Tuning a nanobody against a helix-turn-helix regulator

A glutamate on a helix, hydrogen-bonded to the backbone of a nanobody's CDR3 loop, marks the site studied here. The target is a helix-turn-helix transcriptional regulator from Eubacteriales, possibly one domain of the full protein, and the site mixes acidic side chains with a methionine and an isoleucine. Every structure is predicted, and every effect comes from comparing computed interfaces rather than from measurement.

Target sequence: MGKELQKRKERRGNTLHVDVNRLKGKTVERGMTGEEMAKELGISQSTYYRKLGSGGVTFTLAQTFKIADILNLSESERIAIFFAD

Starting nanobody: QVQLQESGGGLVQPGGSLRLSCAASGRTSRASVMGWFRQAPGKGREFVASIRWVNGITDYTDSVKGRFTISRDNAKNTMYLQMNNLKPEDTATYYCARGERFYGYRDPSNYDHWGQGTQVTVSS

Numbering runs sequentially along each chain, not by an antibody scheme. Residues belong to the nanobody unless assigned to the target. Each round mutates the template, the best design so far.

Round 1 tries A31T, Y103S and Y105S. Ala31 grazes target Glu40, Tyr103 contacts target Glu40 and Lys66, and Tyr105 rests on target Asp69 while hydrogen-bonding to target Asn72. Predicted binding is impaired, so the template stays. The variant has no reliable placement, perhaps because serines cannot cover the surface that the rings do.

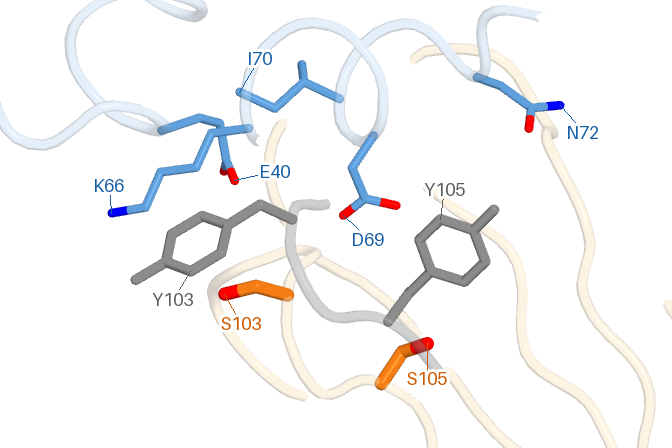
Y103S and Y105S near target Glu40, Lys66, Asp69 and Asn72, with old side chains gray, new ones orange and target residues blue. Each close-up shows one of several predicted models, with close polar atoms joined by dashes; the text goes by what most predictions agree on, which may be fewer bonds.

Round 2 makes R101H, F102L and Y103W in CDR3. Arg101 brushes target Glu40, Phe102 lies against target Met32, Glu40 and Ile70, and Tyr103 leans on target Lys66. The predicted affinity far exceeds the template's, and all three mutations carry forward. His101 and Leu102 keep their predecessors' contacts, while Trp103 hydrogen-bonds to the target's Glu40 backbone and spreads over its Glu40, Lys66, Asp69 and Ile70. Asn55 loses a hydrogen bond. The broader ring plausibly helps, though its effect is not isolated.

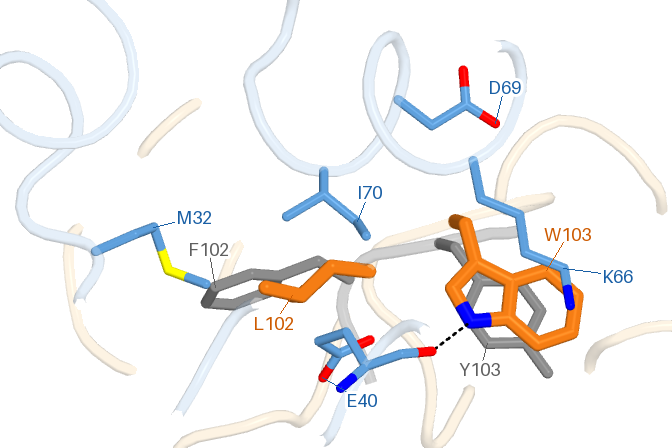
F102L and Y103W beside target Met32, Glu40, Lys66, Asp69 and Ile70.

Round 3 introduces R30K, L102V and Y105D. Arg30, in CDR1, forms a salt bridge with target Glu36, Leu102 covers target Met32 and Ile70, and Tyr105 meets target Asp69. Together they make for a much worse predicted binder. No dependable pose emerges; Asp105 may be repelled by target Asp69.

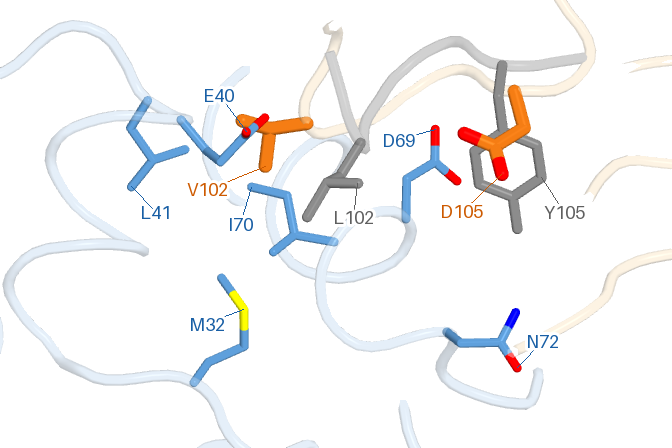
L102V and Y105D overlaid on the template's pose, near target Met32, Asp69 and Ile70.

Round 4 models D59Y, Y105L and R106Y. Asp59 skims target Asn72, Tyr105 bonds to it, and Arg106 has no steady partner. The set appears to impair modelled binding severely. The docking is uncertain, possibly because leucine lacks tyrosine's flat ring and hydroxyl.

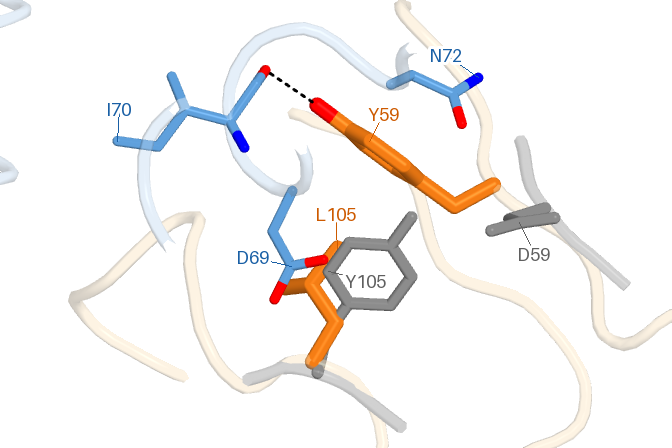
D59Y and Y105L near target Asp69, Ile70 and Asn72.

Round 5 combines R30Q, N55L and Y105S. Arg30 pairs with target Glu36, Asn55 grazes the target's own Arg30, and Tyr105 contacts target Asp69 and Asn72. These mutations sharply reduce predicted binding. The nanobody shifts, with Leu55 against target Glu36 and Glu40 and both Gln30 and Ser105 disengaged. The new packing seems a poor trade for those contacts.

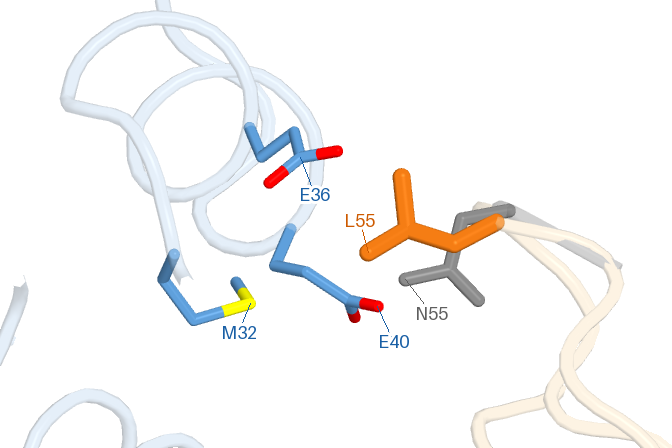
N55L near target Met32, Glu36 and Glu40, with the template overlaid on the new pose.

Round 6 tests R30H, D59G and W103R, replacing the salt bridge partner of target Glu36, a light contact with target Asn72, and the ring over target Lys66 and Ile70. Computed binding is badly impaired. No clear pose forms, and Arg103 may sit poorly beside the positive charge of target Lys66.

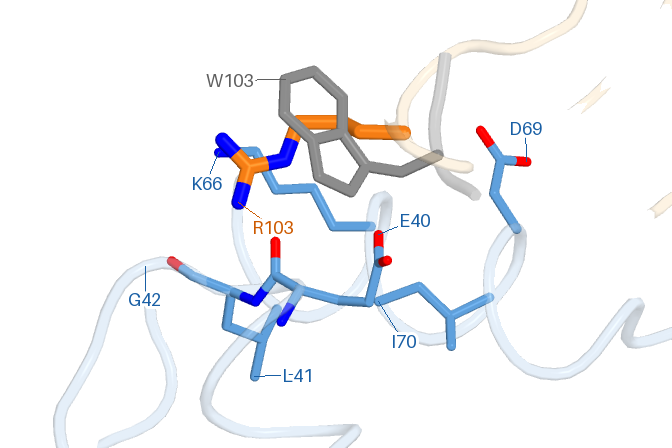
W103R overlaid on the template's pose, near target Glu40, Lys66, Asp69 and Ile70.

Round 7 applies R30S, L102F and W103Y. Arg30 reaches target Glu36, while Leu102 and Trp103 share target Glu40 and Ile70. Expected affinity trails the template's by a wide margin, with no settled placement. Phe102 and Tyr103 both dock in the starting design, so losing the salt bridge may compound their return.

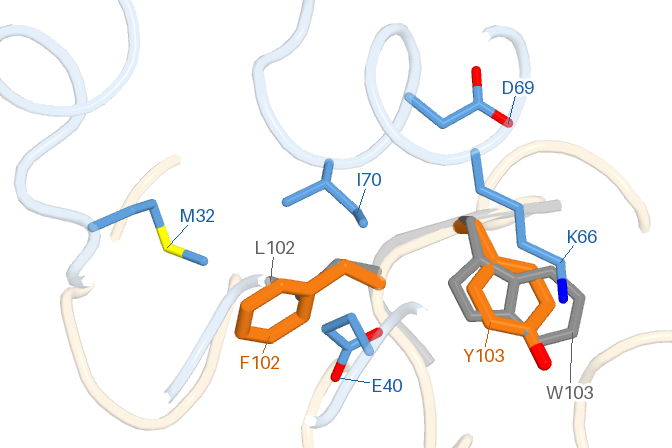
W103Y and L102F beside target Met32, Glu40, Lys66 and Ile70.

Round 8 brings R52I, L102Y and G104L. Arg52, in CDR2, hydrogen-bonds to the target backbone at Asp69 and Ile70, Leu102 touches target Met32, and the Gly104 backbone bonds to target Asp69. The result is a far weaker predicted binder without a reliable pose. Added bulk at 102 and 104 could crowd the loop's close approach.

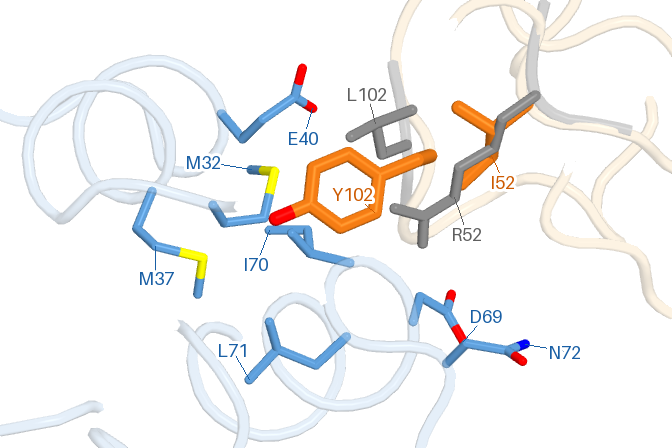
L102Y and R52I overlaid on the template's pose, near target Met32, Asp69 and Ile70.

Round 9 models E100D, Y105H and R106D. Glu100 brushes target Glu40, Tyr105 lies on target Asp69, and Arg106 lacks a stable contact. Binding appears to suffer greatly in the prediction. The pose is unresolved, but a more negative loop plausibly suits this acidic site poorly.

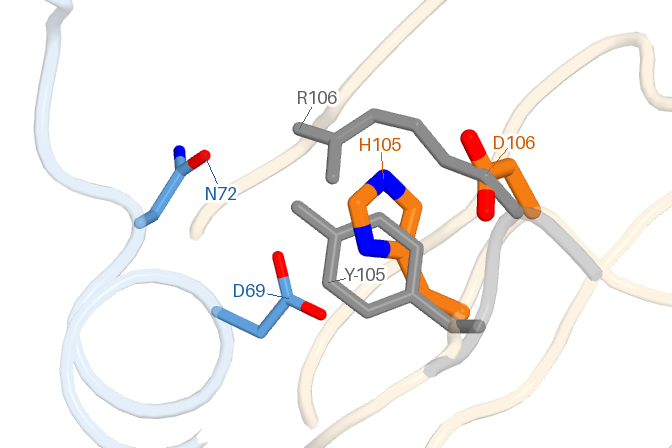
Y105H and R106D near target Asp69 and Asn72.

Round 10 tries I57T, W103Y and Y105F. Ile57 and Tyr105 both meet target Asn72, and Trp103 spans target Glu40 and Ile70. The mutations greatly reduce computed binding and leave no convincing pose. Each trims packing surface or a hydrogen-bonding group, and those losses may add up.

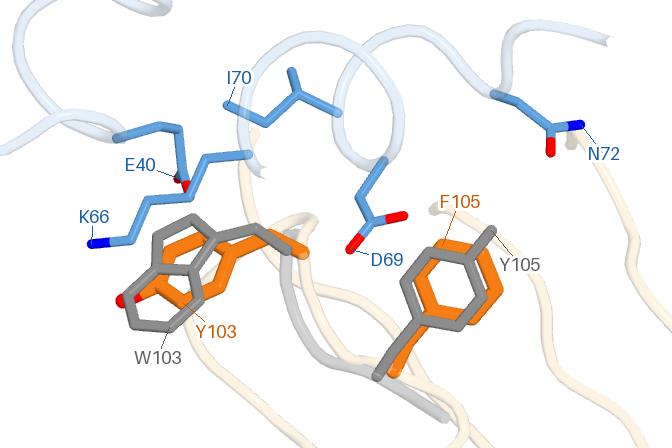
W103Y and Y105F near target Glu40, Lys66, Asp69 and Asn72.

Round 11 makes L102F, W103Y and Y105F, where CDR3 covers the target's Met32, Glu40, Asp69 and Ile70. Predicted binding is heavily impaired, and the placement is uncertain. Only His101 and Phe105 distinguish this variant from the start, which hints that the Tyr105 hydroxyl matters.

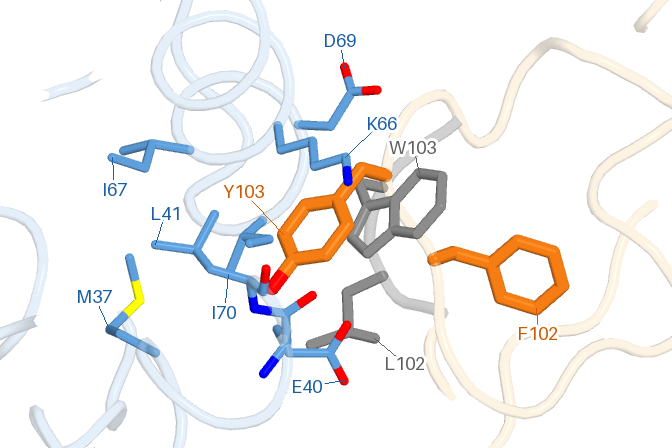
W103Y and L102F overlaid on the template's pose, near target Glu40, Lys66 and Ile70.

Round 12 introduces T28S, A31I and D59N. Thr28 has no steady contact, Ala31 grazes target Glu40, and Asp59 skims target Asn72. Predicted affinity exceeds the template's, and this variant replaces it. Ser28 stays free, but Ile31 now rests against target Glu40 and Asn59 hydrogen-bonds to target Asn72. A longer nonpolar side chain and a neutral amide seem to firm up marginal contacts.

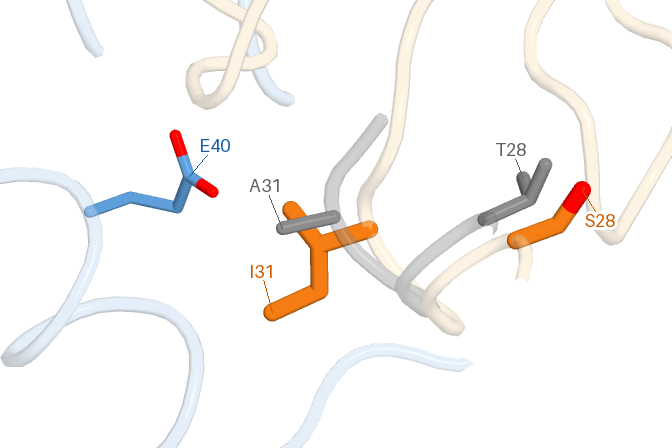
A31I and T28S, shown with target Glu40.

Round 13 tests R30Y, Y105I and R106F. In this template, Arg30 engages target Gly31 and Glu36, Tyr105 lies on target Asp69, and Arg106 forms a salt bridge with that aspartate while sitting near the like-charged target Arg78. The set makes for a much poorer modelled binder. None of the new residues holds a steady contact, so the lost salt bridges and packing probably contribute.

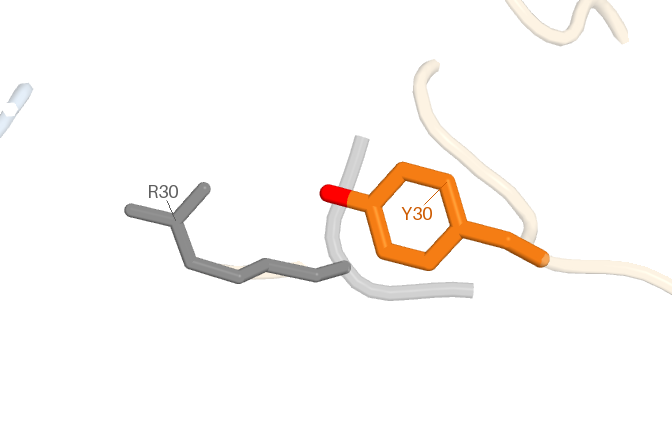
R30Y with the template overlaid on the new pose and no target residue close enough to draw.

Round 14 models R52Y, G99R and S109E. Arg52 bonds to the target backbone at Asp69 and Ile70, while Gly99 and Ser109 have no stable partners. The mutations appear to enhance predicted binding and join the template. Tyr52 keeps only the bond to target Asp69, and Arg99 and Glu109 remain unengaged. Elsewhere, Ile31 extends onto target Met32 and Glu36, and Asn55 regains its bond to the backbone of target Arg30. The mutated residues' own contacts do not explain the gain, which may be indirect.

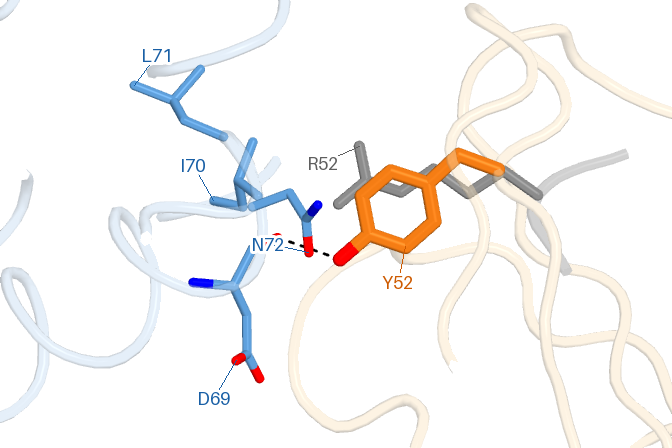
R52Y beside target Asp69, Ile70, Leu71 and Asn72.

Round 15 applies I31A, Y52R and W103Y. Ile31 covers target Met32, Glu36 and Glu40, Tyr52 bonds to target Asp69, and Trp103 spans target Glu40, Lys66 and Ile70. These reversions reduce predicted binding and are dropped. Arg52 recovers its bond to target Ile70, but Ala31 hardly reaches the target, and Tyr103 lacks tryptophan's hydrogen bond and its contact with that isoleucine. The smaller side chains probably fill the site less well.

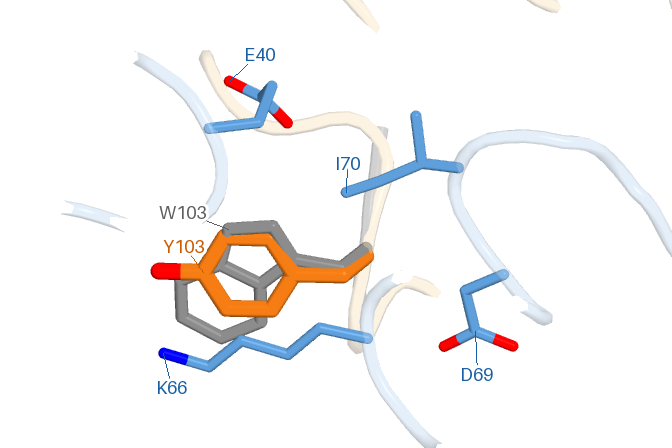
W103Y beside target Glu40, Lys66, Asp69 and Ile70.

Round 16 combines V54N, H101N and Y105N. Val54 brushes target Gly31 and Met32, His101 now lies against target Glu40 and hydrogen-bonds to it, and Tyr105 covers target Asp69. Modelled binding is severely impaired. No trustworthy pose results, perhaps because small amides cannot replace the rings' packing.

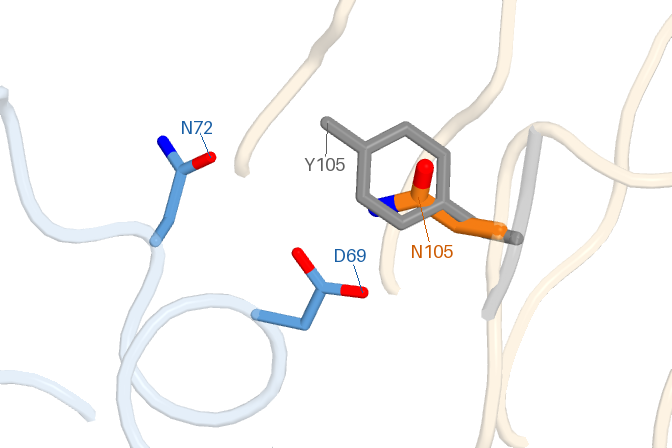
Y105N overlaid on the template's pose, near target Asp69 and Asn72.

Round 17 tries I57V, L102I and Y105L. Ile57 touches target Arg30 and Asn72, Leu102 meets target Met32 and Ile70, and Tyr105 rests on target Asp69. Computed affinity falls far short of the template's, with no clear docking. All the replacements are hydrophobic, suggesting that shape matters as well as greasiness.

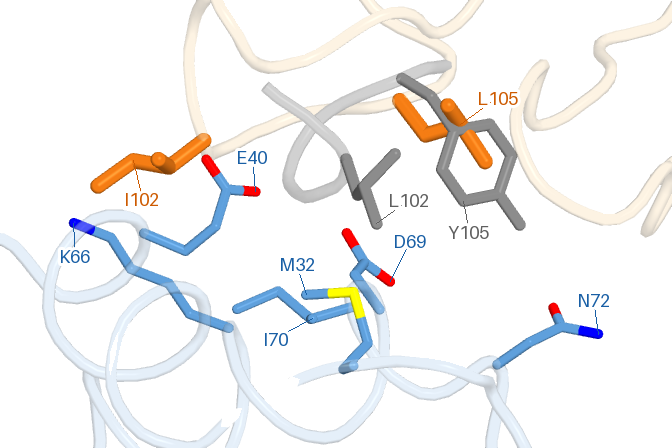
L102I and Y105L overlaid on the template's pose, near target Met32, Asp69 and Ile70.

Round 18 makes I31A, H101R and W103Y, all at residues touching target Glu40. They make for a far worse predicted binder that lacks a reliable pose. Round 15 shares two of these mutations and still docks, which points to a role for His101, although the variants also differ at position 52.

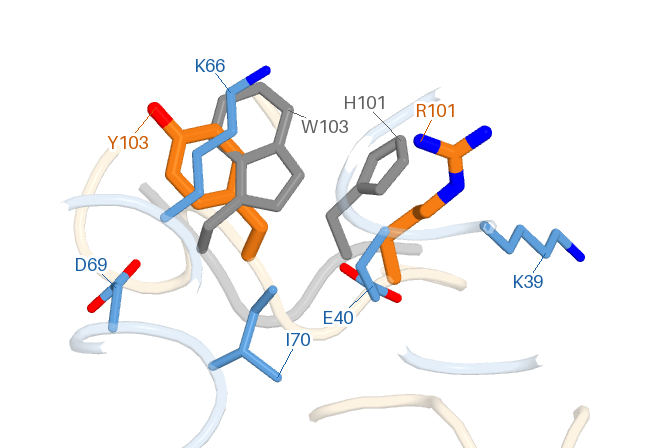
W103Y and H101R near target Lys39, Glu40, Lys66 and Ile70.

The best design comes from round 14 and carries T28S, A31I, R52Y, D59N, G99R, R101H, F102L, Y103W and S109E. Its interface is confidently modelled, and it is predicted to bind far better than the start.

Final nanobody: QVQLQESGGGLVQPGGSLRLSCAASGRSSRISVMGWFRQAPGKGREFVASIYWVNGITNYTDSVKGRFTISRDNAKNTMYLQMNNLKPEDTATYYCARREHLWGYRDPENYDHWGQGTQVTVSS

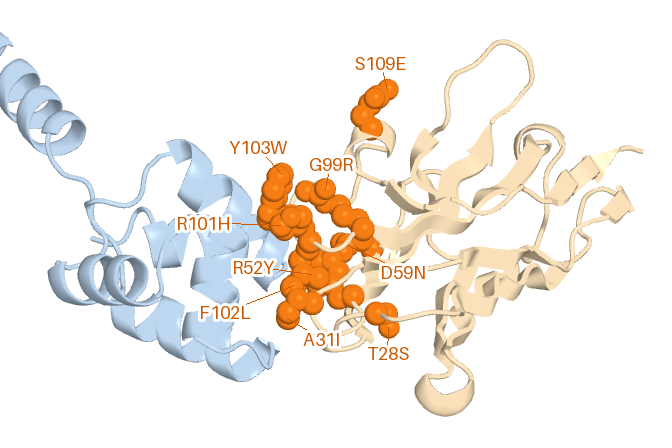
The final complex, with the target pale blue, the nanobody pale orange and side chains that differ from the start as orange spheres.

Against this target, the predictions favor a CDR3 that combines packing with hydrogen bonds: histidine at 101 against target Glu40, leucine at 102 on target Met32 and Ile70, and tryptophan at 103 across target Glu40, Lys66 and Ile70. Gly104 and Tyr105 hold target Asp69 by backbone and ring. In CDR1, they favor arginine at 30 for target Glu36 and a larger nonpolar residue, isoleucine, at 31. CDR2 adds hydrogen bonds to the target backbone through Tyr52 and Asn55, while nonpolar Ile57 and neutral Asn59 meet target Asn72.

The predictions disfavor replacing Arg30 or Tyr105, exchanging Leu102 or Trp103 even for similar residues, and probably adding bulk at 104 or negative charge near target Asp69. Because the mutations always come in groups, each single-position preference remains an inference.